# Swapping nanobody residues against a cold-shock protein

The surface this nanobody covers is a patch of strands, loops and a short helical stretch on a cold-shock protein from Alphaproteobacteria. It mixes aromatic side chains with charged and polar ones.

Target sequence: MPIGKVKFFNIDKGYGFIAPEDGGNDSFVHISAVERAGMTTLQTDQRVSYDIENDQRGKASAVNLQSV

Starting nanobody: QVQLVETGGGLVQAGGSLRLSCAASGRLFRYYAMAWFRQAPGTEREFVALIKADGTIYYADSVKGRFVISRDNDKNMAYLQMNSLKSEDTAIYYCGADTAEPGEILTGPDEYAYWGQGTQVTVSS

Computed backbone of the complex, before any changes:
């Protein structure tokens, strides 16, 4: 289960990016995944665990977020 | 989780106009890209128009200048105003929704996770 730090989250636009601690590519995160996790927003530098979900076009996004 | 219901389909004469509506569920509607697709018998589902959460709009070439997509985030509605209708516009019209990254244009039907049941539009000569 990847661990990363929130790079930023823009609540007005409803998205942000998570930088993985192991140095891979940043992961897109949509507010729908944040609210599904029981949160209202994410804070810069917040540590989260997450899964990477690929959609049918192969695009990856962060899901199953938990604060760590 | 988004549930979508299309309304407004019907029979219309060529040259006429029709407005389709897509009612969406959920508090996060304003953060989703909304699109219209259509499918005529014997064909694949074809992209018509897209309106993203940030206001970006994109049209298929076949409908540019005739169709206008819009949304009302307060009412959780997306709309497709169809003007100057032609017989080739006859199809079942579907409303679709999904998330989109900045700069992303979603024109393939496999790029949308949420769909309505469709509404029939028939254009007679």
């Amino acid at each position: 289960m990847p661990i990363g730090k929130v790079k930023f989250f823009n609540i007005d636009k409803g998205y942000g990016f998570i930088a993985p601690e192991d140095g891979g590519n940043d992961s897109f995160v949509h507010i729908s995944a944040v609210e599904r996790a029981g949160m209202t927003t994410l804070q810069t530098d917040q540590r989260v665990s997450y899964d990477i979900e690929n959609d049918q076009r192969g695009k990856a996004s962060a899901v199953n977020l938990q604060s760590v | 989780q988004v549930q979508l219901v299309e309304t407004g389909g019907g029979l219309v004469q060529a040259g006429g106009s029709l407005r389709l509506s897509c009612a969406a569920s959920g508090r996060l509607f304003r953060y989703y890209a909304m699109a219209w697709f259509r499918q005529a018998p014997g064909t694949e589902r074809e992209f018509v128009a897209l309106i993203k959460a940030d206001g970006t709009i994109y049209y298929a070439d076949s409908v540019k200048g005739r169709f206008v997509i819009s949304r009302d985030n307060d009412k959780n509605m997306a709309y497709l105003q169809m003007n100057s209708l032609k017989s080739e516009d006859t199809a079942i019209y579907y409303c679709g929704a999904d998330t989109a990254e900045p700069g992303e244009i979603l024109t393939g039907p496999d790029e949308y996770a949420y769909w309505g049941q469709g509404t029939q539009v028939t254009v007679s000569s």

All structures and binding effects here come from computation, not measurement. Residues are numbered sequentially along each chain, not by an antibody scheme. Every swap is in the binder, and each trial is compared with the current lead, initially the starting nanobody.

## Trial 1: Y31->H and E111->R

Q: What do Y31->H in CDR1 and E111->R in CDR3 do?

A: They are predicted to diminish binding. Binder Y31 hydrogen-bonds to the backbone of target I11, packs against target K13, G14 and I31, and uses its own backbone to bond with target H30. Histidine may fall short of I11, while R111 brings positive charge toward target R57. The variant has no reliable pose, so both explanations are inferences.

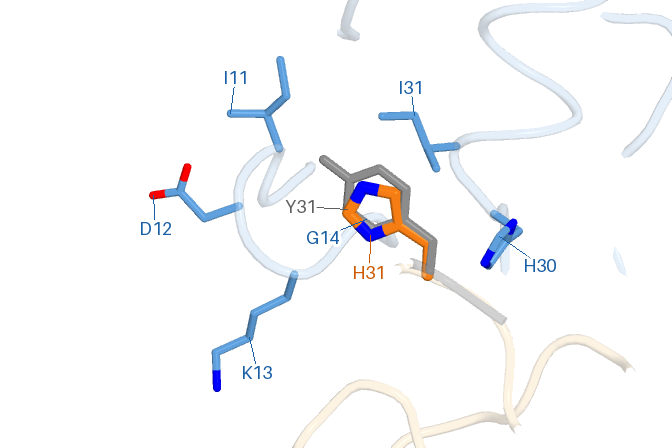
Y31->H beside target I11, K13, G14, H30 and I31, with the old side chain gray, the new one orange and the target blue. The close-ups each come from a single predicted structure, whose polar contacts are dashed; the text goes by what most predictions agree on, which may be fewer bonds.

## Trial 2: Y31->G and P102->S

Q: How does the binder fare with Y31->G and P102->S?

A: The pair is predicted to be very harmful. Glycine removes the tyrosine side chain, and serine replaces a rigid CDR3 proline that rests on target Y15. No dependable pose emerges, possibly because both loops lose packing and gain flexibility.

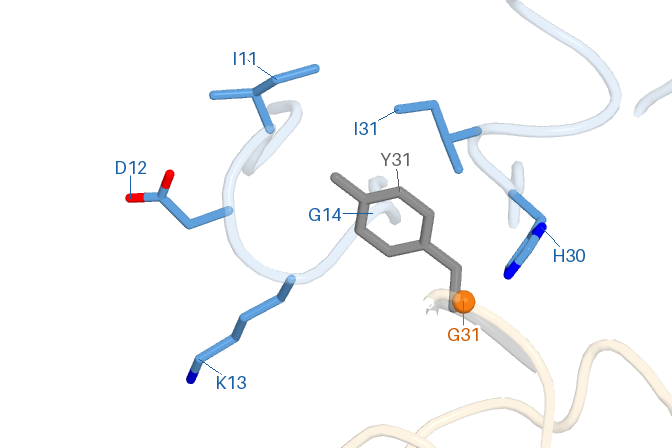
Y31->G laid onto the earlier pose, near target I11, K13, G14 and H30.

## Trial 3: Y31->L and Y32->R

Q: What follows from Y31->L and Y32->R, neighbors in CDR1?

A: Binding is predicted to diminish sharply. Leucine is hydrophobic but has no hydroxyl to offer target I11, and arginine replaces a ring that packs against target H30. The new arrangement is uncertain, and either loss could matter.

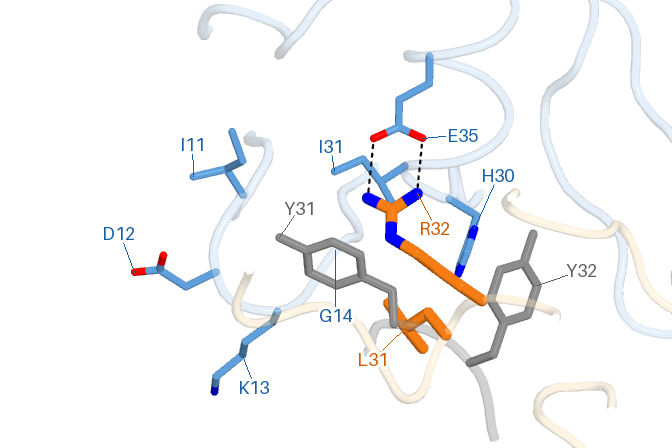
Y31->L and Y32->R near target I11, H30, I31 and E35.

## Trial 4: Y31->S and A100->S

Q: What is the effect of two serines, Y31->S and A100->S?

A: The effect is predicted to be strongly deleterious, with no trustworthy pose. Serine keeps a hydroxyl at binder position 31, but probably holds it too far from target I11. Binder A100 only grazes target F28 and K59, so it has less to lose.

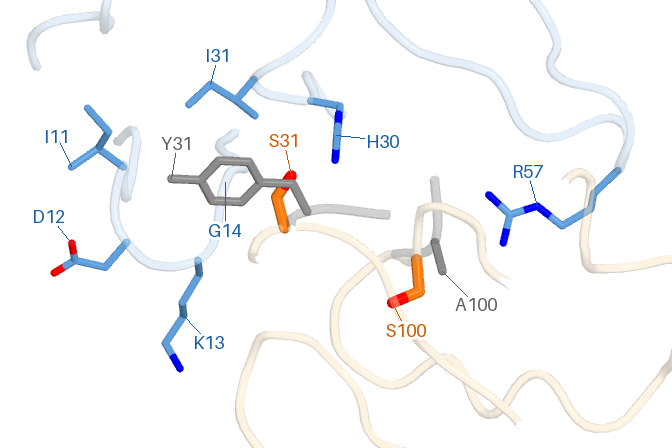
Y31->S and A100->S with target I11, G14, H30 and R57.

## Trial 5: Y31->N and A100->S

Q: And if Y31->N accompanies A100->S?

A: This too is predicted to be very harmful, and the pose is unresolved. Asparagine can hydrogen-bond, but lacks the broad ring that lies against target K13, G14 and I31. Since A100->S recurs, its share of the harm remains unknown.

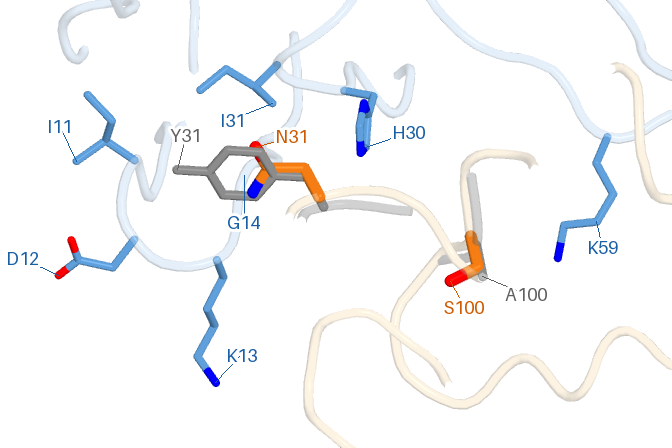
Y31->N and A100->S with target I11, G14, H30 and K59.

## Trial 6: Y32->N and E111->A

Q: What comes of Y32->N with E111->A?

A: These swaps are predicted to diminish binding greatly. Both shorten side chains that touch the target, Y32 at target H30 and E111 at target R57. Lost aromatic packing is a plausible cause, though no firm pose supports it.

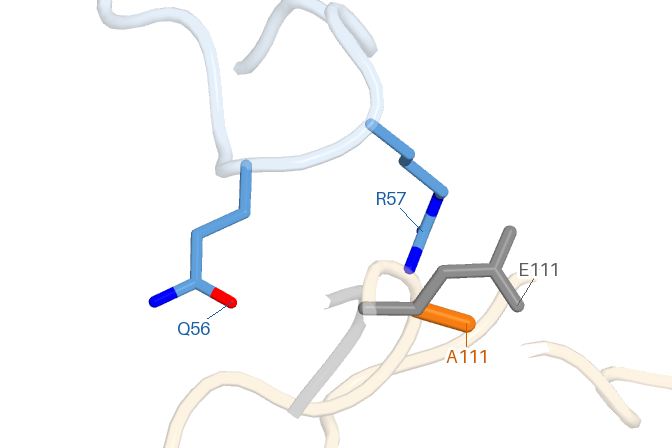
E111->A beside target Q56 and R57.

## Trial 7: R27->Y and E111->R

Q: How do R27->Y and E111->R affect the design?

A: Together they are predicted to be highly deleterious. Tyrosine cannot keep the salt bridge from binder R27 to target E35, and R111 may repel target R57. The binder cannot be placed with confidence.

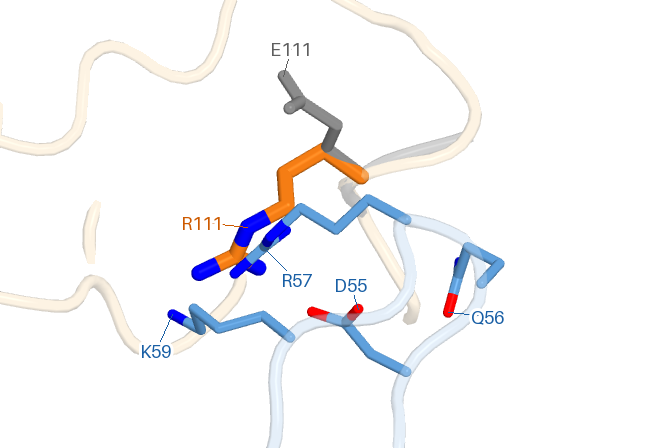
E111->R laid onto the earlier pose, near target D55, Q56, R57 and K59.

## Trial 8: A100->V and E101->S

Q: What happens in CDR3 with A100->V and E101->S?

A: The change is predicted to be harmful, and its pose is doubtful. Binder E101 lies against target F28 and K59, which serine may be too short to cover. Valine adds branched bulk where alanine only brushes those residues.

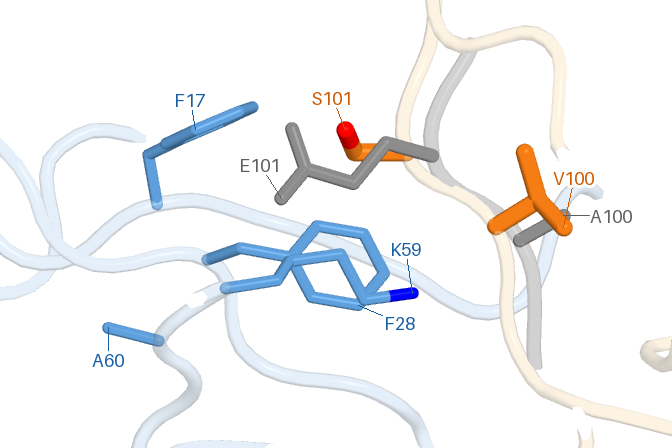
A100->V and E101->S near target F17, F28, K59 and A60.

## Trial 9: Y31->I and P102->V

Q: Where do Y31->I and P102->V leave the binder?

A: They are predicted to diminish binding severely, leaving no credible pose. Hydrophobicity alone seems insufficient. Isoleucine lacks the hydroxyl for target I11, and valine lacks the proline ring that meets target Y15.

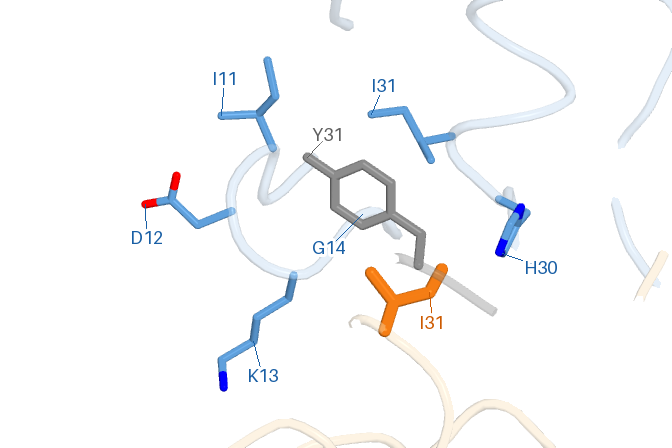
Y31->I near target I11, K13, G14 and I31.

## Trial 10: R30->S and E101->G

Q: What results from R30->S and E101->G?

A: The result is predicted to be very harmful. Binder R30 has no lasting target contact, whereas glycine at 101 removes the side chain lying on target F28 and K59. That makes glycine the likelier cause, but the pose is uncertain and the swaps are not separated.

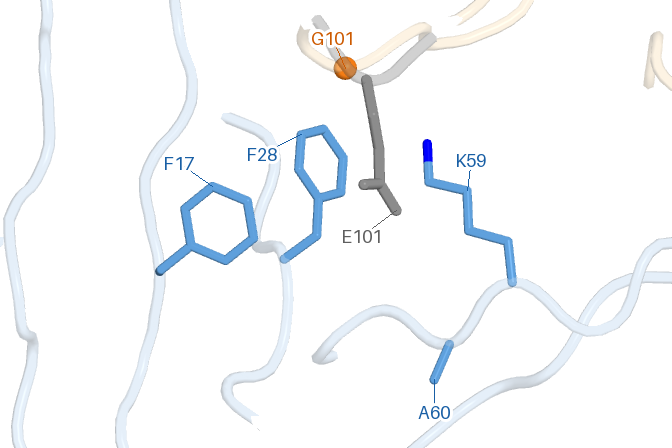
E101->G near target F17, F28, K59 and A60.

## Trial 11: R27->N and Y31->D

Q: How does CDR1 respond to R27->N and Y31->D?

A: The pair is predicted to be strongly deleterious. Asparagine gives up the charge that pairs with target E35, and aspartate puts a small acid where a ring packs against target G14 and I31. No convincing pose shows what replaces those contacts.

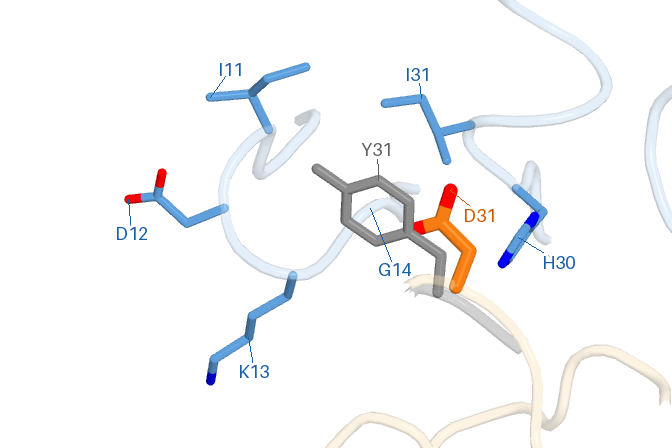
Y31->D laid onto the earlier pose, near target I11, D12, G14 and I31.

## Trial 12: Y31->T and Y32->H

Q: What about Y31->T with Y32->H?

A: Binding is predicted to diminish greatly, again without a settled pose. Histidine keeps a smaller ring for target H30, but threonine probably cannot span the site between target I11 and I31.

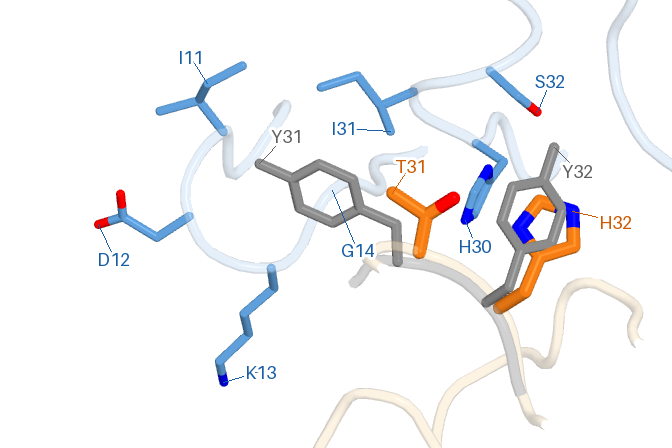
Y31->T and Y32->H laid onto the earlier pose, near target I11, H30, I31 and S32.

## Trial 13: Y32->L and E104->Q

Q: What do Y32->L and E104->Q bring?

A: They are predicted to be harmful. Leucine removes the ring against target H30, and neutral glutamine cannot keep the salt bridges from binder E104 to target R57 and K59. With the pose in doubt, neither can be singled out.

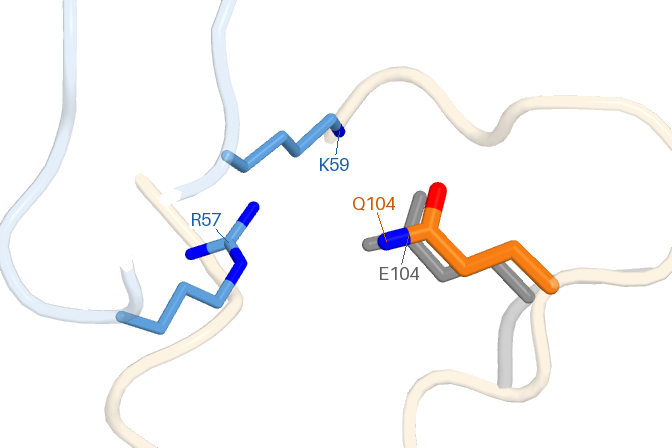
E104->Q beside target R57 and K59.

## Trial 14: E101->Q and D110->N

Q: What is the effect of two amides, E101->Q and D110->N?

A: The pair is predicted to boost binding and becomes the current lead. Binder Q101 keeps the packing on target F28 and K59, and N110 rests against target Q56, which aspartate only skimmed. Binder P102 gains contact with target F28, although binder E104 now sits near the like-charged target D55. Amides keep the acids' shape and can donate hydrogen bonds, which may suit this surface, but credit cannot be divided.

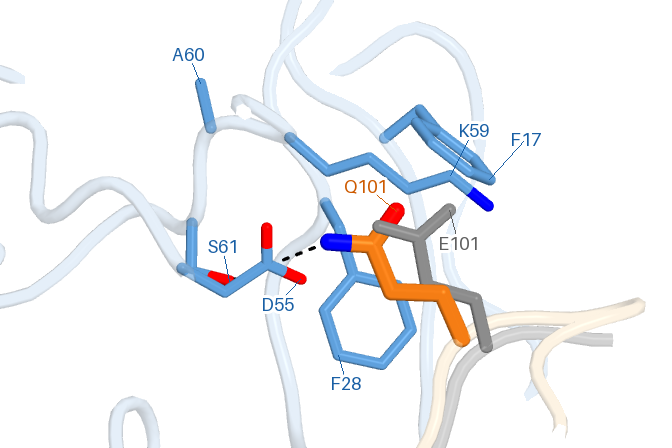
E101->Q near target F17, F28, D55, K59 and A60.

## Trial 15: L106->P and E111->G

Q: With both amides kept, what do L106->P and E111->G do?

A: They are predicted to be beneficial and join the current lead. Beforehand, binder L106 and E111 both pack on target R57, and E111 also forms a salt bridge with it. Afterward, P106 only grazes R57, and G111 only grazes R57 and target Q56. Thinner contacts do not explain the gain, though proline and glycine might favor a better loop shape.

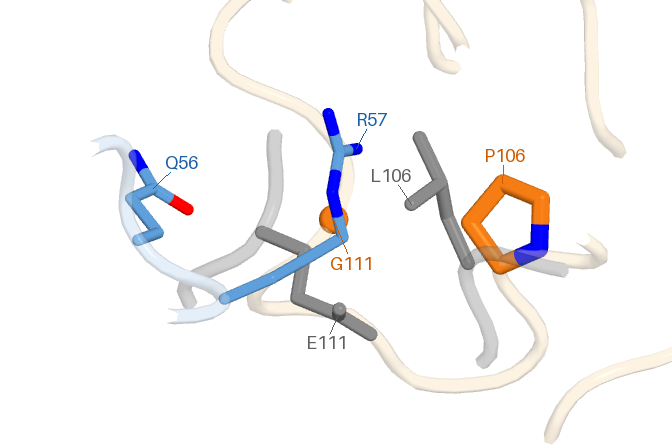
L106->P and E111->G beside target Q56 and R57.

## Trial 16: L28->E and Q101->E

Q: How does the current lead take L28->E and Q101->E?

A: The swaps are predicted to be very harmful, with no reliable pose. Binder L28 packs on target S32 and E35, so an acid there risks repulsion. In the current lead, Q101 also hydrogen-bonds to the backbone of target A60, a bond glutamate would lose if glutamine is the donor.

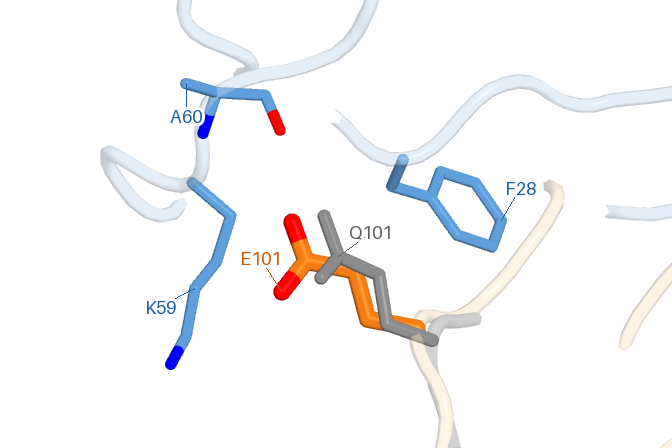
Q101->E laid onto the earlier pose, near target F28, K59 and A60.

## Trial 17: K52->R and D98->H

Q: What follows from K52->R in CDR2 and D98->H in CDR3?

A: The combination is predicted to be helpful and is carried forward. Neither position touches the target consistently, before or after. Elsewhere, binder E104 stops packing on target R57, and binder N110 on target Q56. The contacts leave the gain unexplained, though an effect within the nanobody is possible.

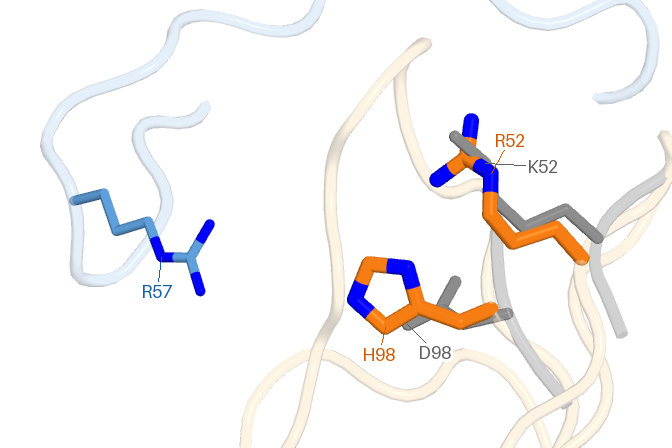
K52->R and D98->H with target R57.

## Trial 18: L28->K and A100->F

Q: What comes of L28->K and A100->F?

A: These swaps are predicted to diminish binding sharply, so the current lead stays. Lysine could pair with target E35, but gives up leucine's branched surface against target I31, S32 and E35. Phenylalanine may crowd target F28, which alanine just brushes. No dependable pose distinguishes these possibilities.

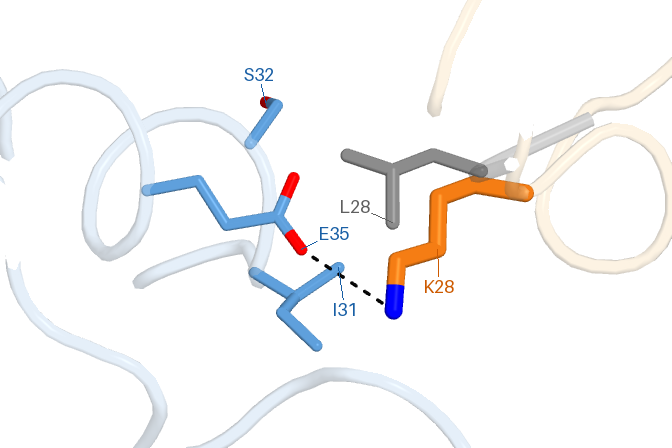
L28->K near target I31, S32 and E35.

## The resulting design

The best design comes from trial 17 and carries K52->R, D98->H, E101->Q, L106->P, D110->N and E111->G. It is predicted to bind far better than the start, with moderate confidence in the modelled interface.

Final nanobody: QVQLVETGGGLVQAGGSLRLSCAASGRLFRYYAMAWFRQAPGTEREFVALIRADGTIYYADSVKGRFVISRDNDKNMAYLQMNSLKSEDTAIYYCGAHTAQPGEIPTGPNGYAYWGQGTQVTVSS

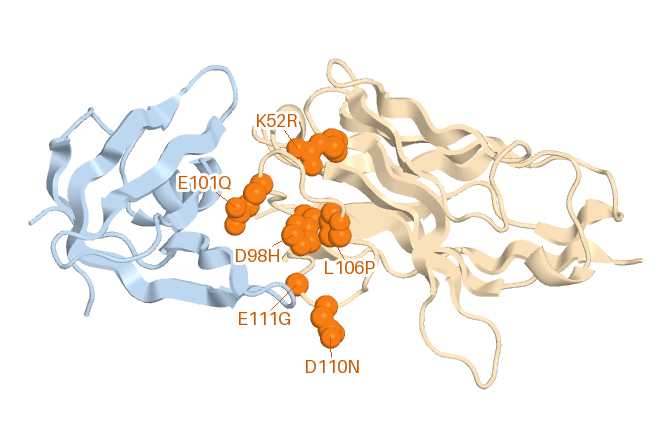
The final complex, with the target pale blue, the binder pale orange and the side chains that differ from the start as orange spheres.

## What this target wants

In CDR1, the predictions favor a positive side chain at binder position 27 for target E35, and leucine at 28 against the target's helical stretch. They favor tyrosine at 31, with its ring on target K13, G14 and I31 and its hydroxyl reaching target I11. Binder Y32 and T99 both pack on target H30.

In CDR3, they favor a small residue at 100, a long neutral amide at 101 against target F28 and K59, and proline at 102 against target Y15 and F28. Salt bridges to target R57 appear dispensable, since the final design has none. Binder E104 ends up near target D55, an unresolved like-charge pairing.

The predictions argue against replacing either CDR1 tyrosine, removing the charge at 27, adding charge at 28, enlarging 100, shortening 101 or placing arginine at 111. Every trial pairs two swaps, so these preferences are inferred. The most often repeated signal is to keep binder Y31.